The target is a Big-1 domain-containing protein from a Planctomycetales bacterium.

Target sequence: MSRFLSTSLIVAISLLVGCSSTPDGQRPVAKTEVTVNYKGKPVEGATITFVASDDKHPAFGITDANGKAWITTYTPGDGAIVTAHMVSITKMQLDPKGNREVKDQEDPEYDPTAPPNMAPPKNMLPNKYQLVTTSGLKAEIKQIDKNEVTFDLDD

Starting binder sequence: MRRYIKALLRIDLRKFSPMGSEAARRELLEQNARHYMKKFAKYKDMSEEELRRIARELVSEVMEEANQ

Modelled complex:
């Protein structure tokens, strides 16, 4: 018996029909690739947040060296919920002026009672993009094989 | 330096906490950890394999500490 042919036919028919609905508590997702540019240049290491209208389960992505990110909701790389989203984008980095060397916990001179010598991390993108309510960024995610969304950020 | 990277990762962990998958959160945190590490001269010349190992250690520590 050809296990490959029978298994693929039965599994594909059953899983496609029976798995067209997600379990309770999970909504349908679609693969989503986001590109982020700032002043015309790709932004590496930016965190992208998608919030659906009910916002109970946000989606996230982090841009690579080309400014591109795959969005994750439930399992890595599964995409965003098929709906309209509000979007925020931040890039948190060490503040160069406030970055001071700190002893590692492995250092025998480490003193956990001493106050920290670290400056707070700084957002390297304009603050308006930090909150979905102030960013003006939106994405409409459709039930297609791949949603491609581009955000061109400016001051 | 290790302490500063972990502080950034704790901020990220709180942001990702609504996600339903620990594997998804861990992957995002590890990507960010490697990004933060590249800002320090100590890590600049390390092999990619060593950077990934250290990133996994830092993320595991942050996630374990958050569960205490």
């Amino acid at each position: 018996m050809s296990r490959f042919l029978s298994t693929s036919l039965i599994v594909a028919i059953s899983l496609l029909v029976g798995c067209s609905s997600t379990p309770d508590g999970q909504r349908p997702v679609a693969k989503t690739e986001v590109t982020v540019n700032y002043k015309g240049k790709p932004v590496e290491g930016a965190t992208i947040t998608f919030v659906a209208s009910d916002d109970k389960h946000p989606a996230f992505g982090i841009t690579d060296a080309n400014g591109k990110a795959w969005i994750t909701t439930y399992t890595p790389g599964d995409g965003a919920i098929v709906t309209a989203h509000m979007v925020s984008i931040t890039k948190m980095q060490l503040d160069p002026k406030g970055n001071r060397e700190v002893k590692d916990q492995e250092d025998p001179e480490y003193d956990p009672t001493a106050p920290p010598n670290m400056a707070p991390p700084k957002n390297m993108l304009p603050n308006k993009y930090q909150l979905v309510t102030t960013s003006g960024l939106k994405a409409e995610i459709k039930q297609i094989d791949k949603n491609e969304v581009t955000f061109d950020l400016d001051d | 330096m290790r302490r500063y990277i972990k502080a950034l990762l704790r901020i990220d962990l709180r942001k990702f906490s609504p996600m339903g998958s620990e594997a998804a959160r861990r992957e995002l945190l590890e990507q960010n950890a490697r990004h933060y590490m590249k800002k320090f001269a100590k890590y600049k010349d390390m092999s990619e394999e060593e950077l990934r190992r250290i990133a996994r250690e830092l993320v595991s520590e942050v996630m374990e500490e958050a569960n205490q």

All structures and binding outcomes here are computed predictions, not measurements.

## Candidate 1: Asn32Gln

With Asn32Gln in the binder's second helix, the modelled interaction gets much stronger. The starting binder has no reliable placement on the target, but this one docks, with Gln32 hydrogen-bonding to the target's Thr47 and resting against Ile62. Glutamine carries the same amide one carbon farther out, which probably lets it reach these strand residues. This becomes the parent sequence.

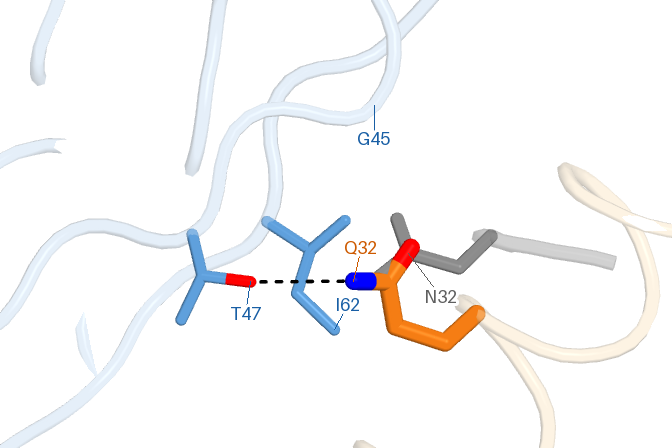
Asn32Gln near the target's Gly45, Thr47 and Ile62, with the old side chain gray, the new one orange and target residues blue. In every panel, a dashed line is a polar contact in that particular model; a bond that most other predictions lack is treated as absent in the text.

## Candidate 2: Phe16Met

Phe16Met, in the first helix, weakens the modelled interaction. Phe16 lies against the target's Thr47 and Phe60, while methionine keeps only Phe60. The binder's Lys15 also loses both residues, although its Gln31 gains a hydrogen bond to the target's Ile62 backbone. A flexible chain seems to support this patch less well than a flat ring, and Phe16 stays.

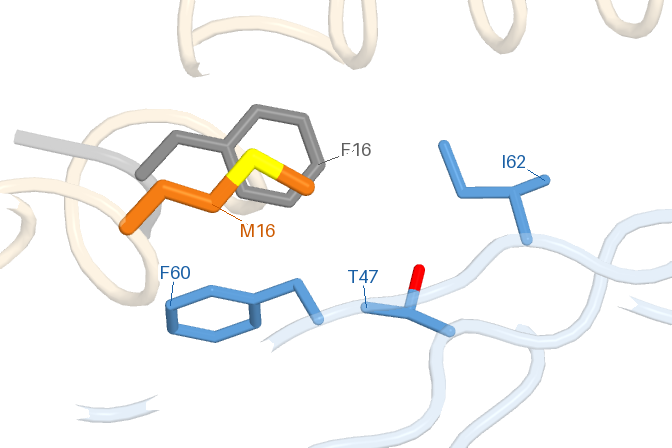
Phe16Met beside the target's Thr47, Phe60 and Ile62.

## Candidate 3: Met1Tyr

The modelled interaction gets weaker when Met1Tyr changes the binder's first residue. Methionine only grazes the target's Asp104, and tyrosine finds no lasting partner. So small a difference in contacts does not explain the result. The edit is dropped.

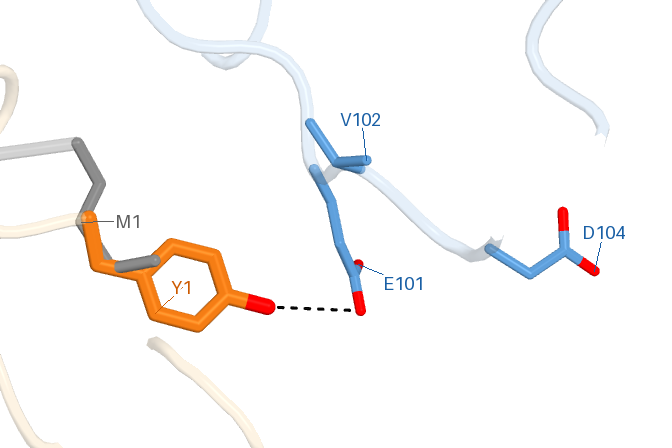
Met1Tyr with the target's Glu101, Val102 and Asp104.

## Candidate 4: Pro18Arg

Pro18Arg, in the loop after the first helix, gives a weaker modelled interaction. Both side chains touch the target's Pro58, so the contacts offer no clear cause. Proline restricts the backbone and may help hold this loop in shape. The parent sequence keeps it.

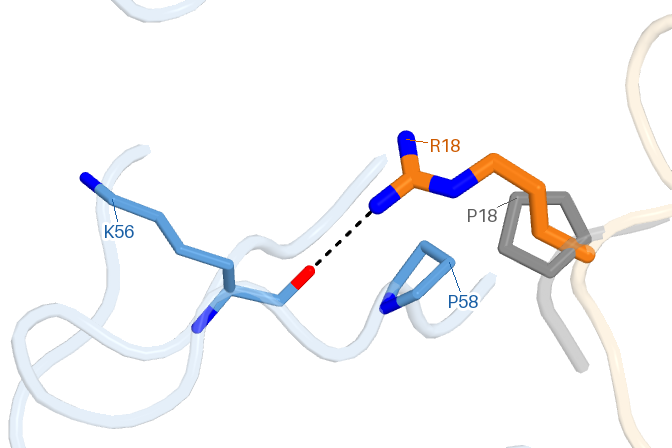
Pro18Arg near the target's Lys56 and Pro58.

## Candidate 5: Phe16Leu

After Phe16Leu, the modelled interaction is much weaker. The binder no longer has a dependable position, so the contacts Phe16 made with the target's Thr47 and Phe60 have no clear replacement. Leucine is hydrophobic too, but shorter and branched, which suggests that shape matters here as well as greasiness. Phe16 is retained.

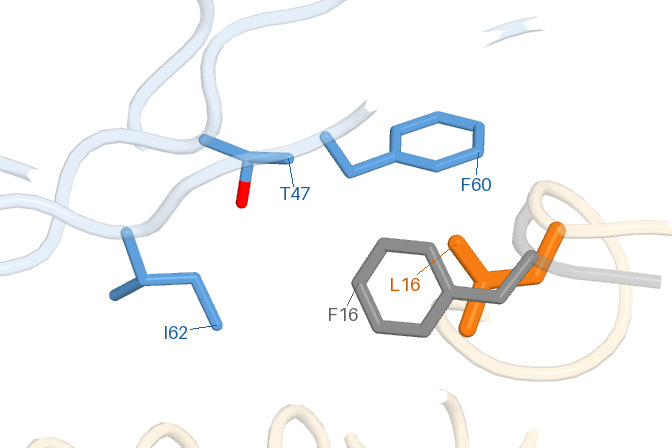
Phe16Leu overlaid on the parent's pose, with the target's Thr47, Phe60 and Ile62.

## Candidate 6: Glu27Asp

Glu27Asp, in the second helix, makes the modelled interaction stronger. Both residues sit against the target's Pro76, so no new contact accounts for the gain. Aspartate keeps the negative charge on a shorter, less mobile side chain, which may fit more neatly. Asp27 joins Gln32 in the parent sequence.

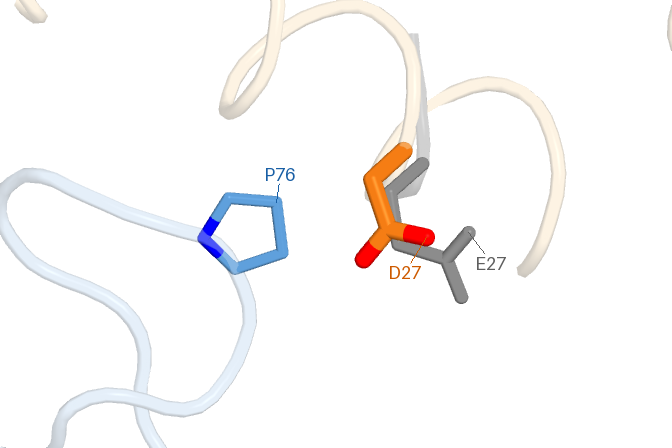
Glu27Asp next to the target's Pro76.

## Candidate 7: Lys15Met, Leu28Met and Ala66Glu

Together, Lys15Met, Leu28Met and Ala66Glu weaken the modelled interaction. Met15 meets the target's Thr47 and Phe60, as lysine did, and Met28 keeps leucine's partners, Phe60 and Ile62. Position 66, in the third helix, has no persistent target contact either way. The contacts therefore neither explain the loss nor single out an edit, and none is kept.

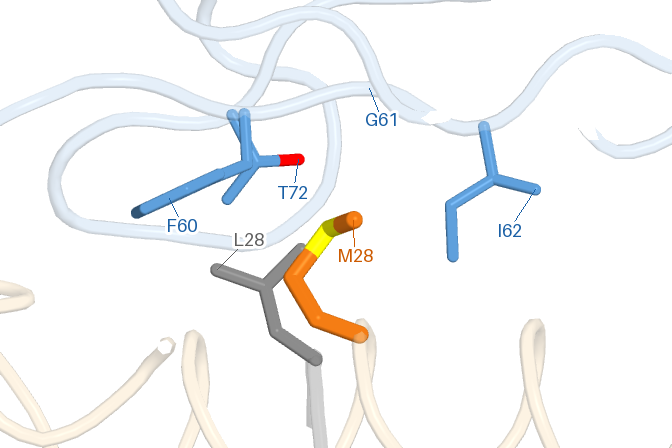
Leu28Met with the target's Phe60, Gly61, Ile62 and Thr72.

## Candidate 8: Tyr4Lys, Leu28Met and His35Tyr

Combining Tyr4Lys, Leu28Met and His35Tyr leaves the modelled interaction about as strong as before. In the first helix, Tyr4 lay against the target's Leu94 and Met118, whereas lysine just brushes Pro96 and Arg100. In the second, Met28 still touches Phe60 and Ile62, and Tyr35 adds Leu94 to histidine's contacts with Glu44 and Gly45.

The binder also shifts. Its Lys15 gains a hydrogen bond to the target's Thr47 but leaves Phe60. Its Ala24 and Tyr36 reach the target's Tyr74 and Leu94 respectively, while its Leu8 loses Pro121 and its Phe16 loses Thr47. Gains and losses may cancel, and the parent sequence is unchanged.

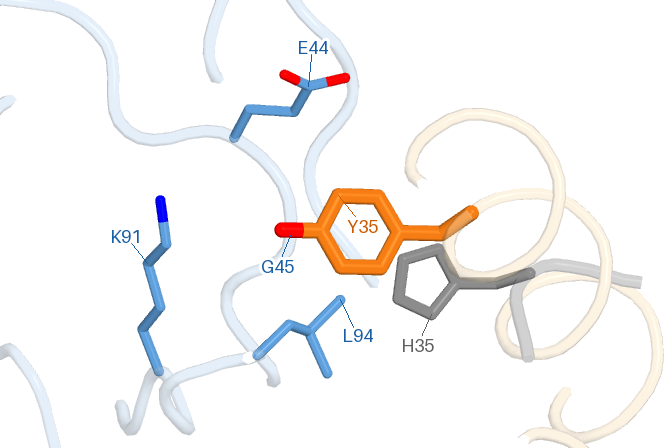
His35Tyr with the target's Glu44, Gly45, Lys91 and Leu94.

## Candidate 9: Leu8Met, Phe16Glu and Phe40Glu

The modelled interaction becomes far weaker with Leu8Met, Phe16Glu and Phe40Glu. In the parent, Leu8 touches the target's Pro121, Phe16 covers Thr47 and Phe60, and the loop residue Phe40 meets Glu101. The candidate has no trustworthy docking. A charge at position 16 is a plausible cause, as is placing an acid near Glu101, but the effects cannot be separated. All three edits are discarded.

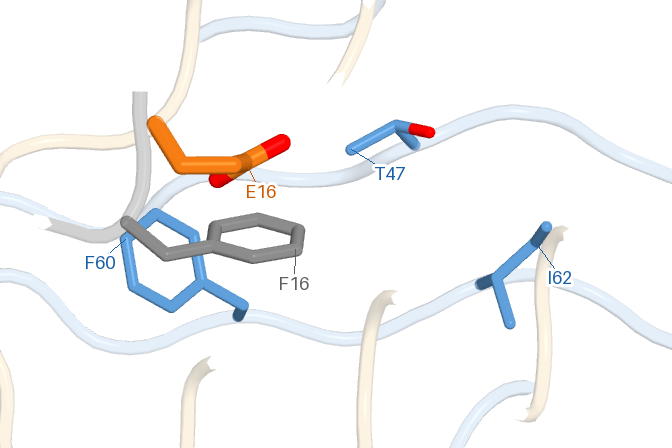
Phe16Glu near the target's Thr47, Phe60 and Ile62.

## Candidate 10: Ser21Thr

Ser21Thr, in the loop before the second helix, leaves the modelled interaction weaker. Either hydroxyl-bearing residue hydrogen-bonds to the backbone of the target's Tyr74, so the contacts do not show why. Threonine's extra methyl group might crowd the loop. Ser21 remains.

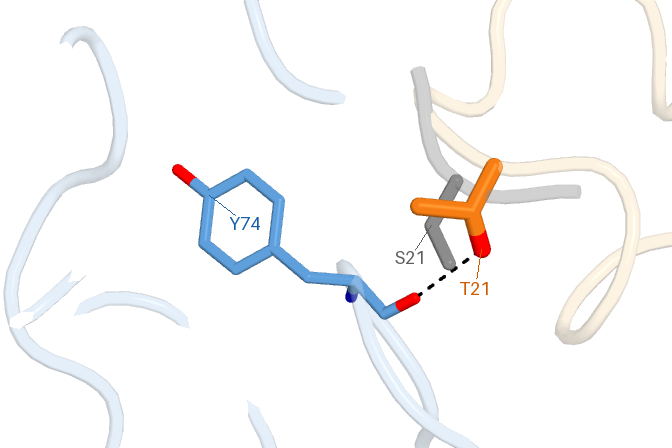
Ser21Thr beside the target's Tyr74.

## Candidate 11: Leu28Tyr

Leu28Tyr sharply weakens the modelled interaction. Leucine nestles against the target's Phe60 and Ile62, but with tyrosine the binder cannot be placed with confidence. Methionine preserved those contacts in earlier combinations, so the site may accept an aliphatic chain yet lack room for a large ring with a polar tip. The parent sequence keeps Leu28.

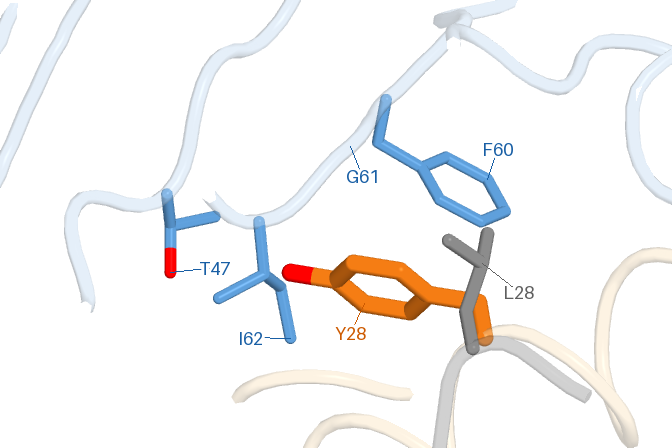
Leu28Tyr with the target's Thr47, Phe60, Gly61 and Ile62.

## Candidate 12: Phe16His

With Phe16His, the modelled interaction gets much weaker. The well-defined arrangement over the target's Thr47 and Phe60 is lost. Histidine is aromatic, but smaller and more polar than phenylalanine. Taken with the methionine and leucine results, this suggests that the patch needs a ring that is both broad and nonpolar. Phe16 stays.

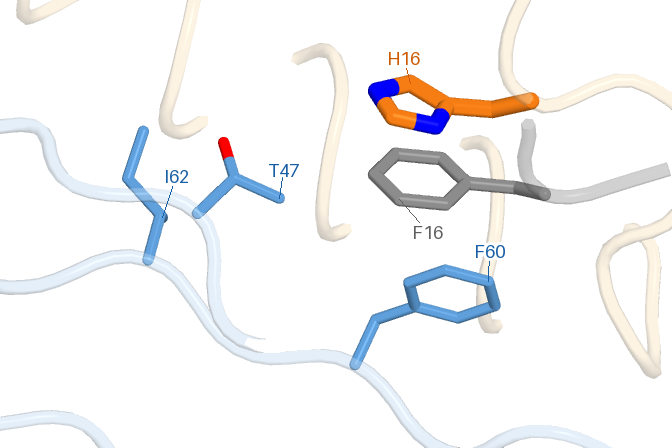
Phe16His near the target's Thr47, Phe60 and Ile62.

## Candidate 13: Met19Trp, Gln31Leu and Phe40Met

A much weaker modelled interaction follows from Met19Trp, Gln31Leu and Phe40Met. In the parent, the loop residue Met19 fits against the target's Phe60, Thr72 and Thr73, Gln31 touches Ile62, and Phe40 touches Glu101. The edited binder finds no convincing placement. Tryptophan may be too bulky for methionine's niche, though either of the other edits could contribute. None is carried forward.

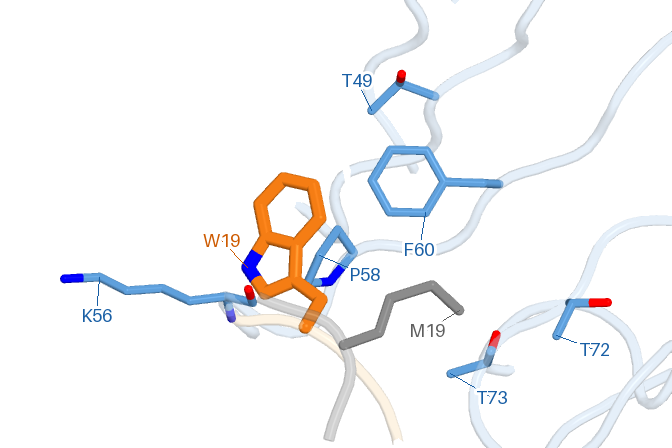
Met19Trp superimposed on the parent's pose, with the target's Thr49, Lys56, Pro58, Phe60, Thr72 and Thr73.

## Candidate 14: Lys15Pro

Lys15Pro makes the modelled interaction far weaker. Lysine's long side chain lies along the target's Thr47 and Phe60, and with proline the docking becomes uncertain. Proline has little reach and lacks the backbone hydrogen that helices use for bonding, so it may also distort the first helix right beside Phe16. Lys15 is kept.

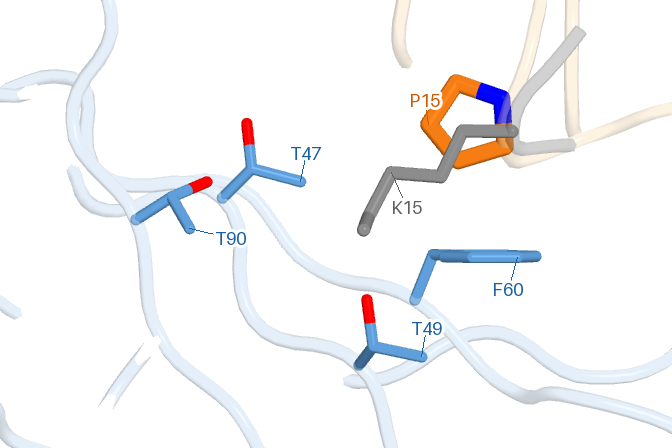
Lys15Pro with the target's Thr47, Thr49, Phe60 and Thr90.

## Candidate 15: Gln32Trp

The modelled interaction weakens greatly with Gln32Trp. Glutamine hydrogen-bonds to the target's Thr47 and touches Ile62, while tryptophan, like the original asparagine, yields no reliable complex. Asparagine is probably too short and tryptophan too bulky to sit the way glutamine does. The parent sequence holds on to Gln32.

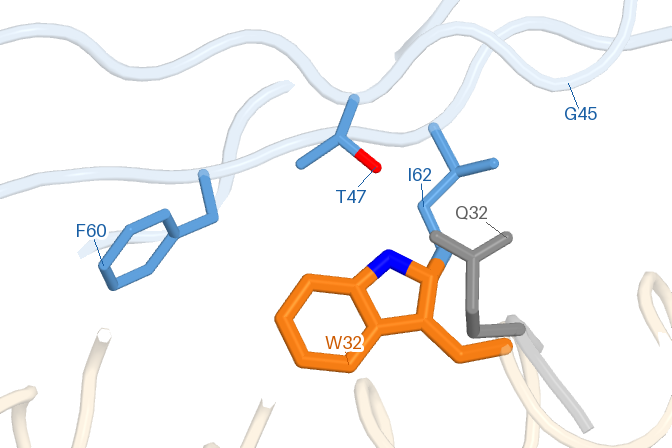
Gln32Trp near the target's Gly45, Thr47, Phe60 and Ile62.

## Candidate 16: Ala7Tyr, Ile11Tyr and Phe40Tyr

Ala7Tyr, Ile11Tyr and Phe40Tyr together strengthen the modelled interaction. In the first helix, Ala7 had no stable partner, but Tyr7 contacts the target's Leu94, Pro116, Met118 and Pro121 and hydrogen-bonds to the Ala119 backbone. Ile11 only skimmed Pro121, whereas Tyr11 rests against both it and Met92. Position 40 trades Glu101 for contact with Leu94 and a hydrogen bond to its backbone.

Tyrosine plausibly suits these target loops because its ring covers nonpolar side chains while its hydroxyl can reach exposed backbone. No edit was tested alone, so the credit belongs to the set, and all three are kept.

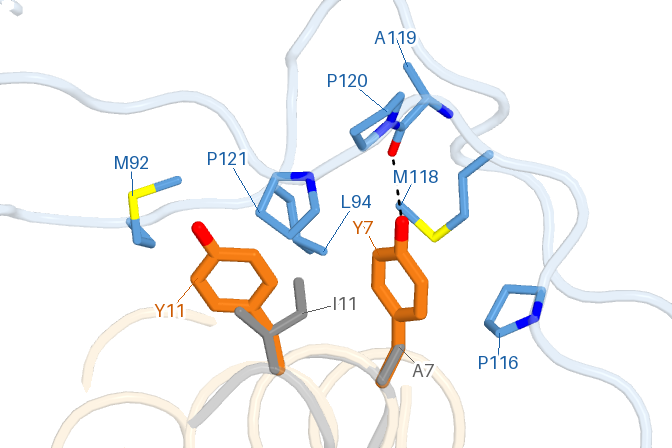
Ala7Tyr and Ile11Tyr, with the earlier binder laid onto the new pose, beside the target's Met92, Leu94, Pro116, Met118, Ala119, Pro120 and Pro121.

## What the predictions favor

The best design is candidate 16, whose modelled interaction is much stronger than that of the starting binder. It carries Ala7Tyr, Ile11Tyr, Glu27Asp, Asn32Gln and Phe40Tyr.

Final binder sequence: MRRYIKYLLRYDLRKFSPMGSEAARRDLLEQQARHYMKKYAKYKDMSEEELRRIARELVSEVMEEANQ

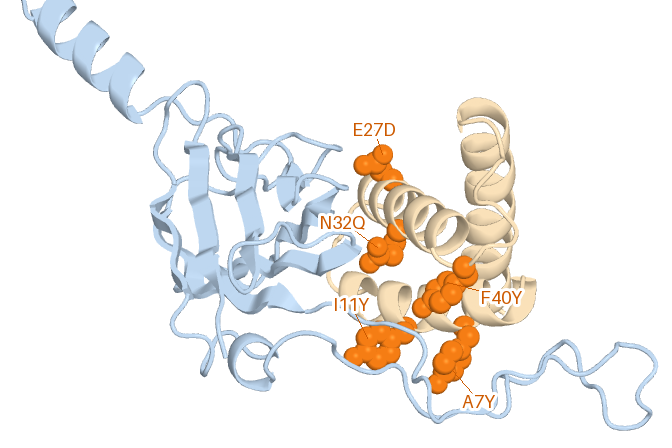
The final complex, with the target pale blue, the binder pale orange and side chains that differ from the start shown as orange spheres.

On the target's strand surface of Thr47, Phe60 and Ile62, the predictions favor closely fitted side chains. The binder needs a broad nonpolar ring at 16 and glutamine at 32 to hydrogen-bond with Thr47. Leucine at 28 and the long chains of Lys15 and Met19 surround Phe60. Along the edge, Pro18, Ser21 and Asp27 are preferred opposite the target's Pro58, Tyr74 and Pro76.

On the target's loops around Met92, Leu94 and Pro116 to Pro121, the predictions favor tyrosines at binder positions 7, 11 and 40 as a group, alongside the existing Tyr4 and Leu8. These combine nonpolar contact with hydrogen bonds to the target's backbone.

The changes to avoid are smaller or more polar residues at 16, bulky rings at 28 or 32, a shortened amide at 32 and proline at 15. Added aromatic bulk appears welcome against the target's proline-rich loop, but not where it was tried against the strands.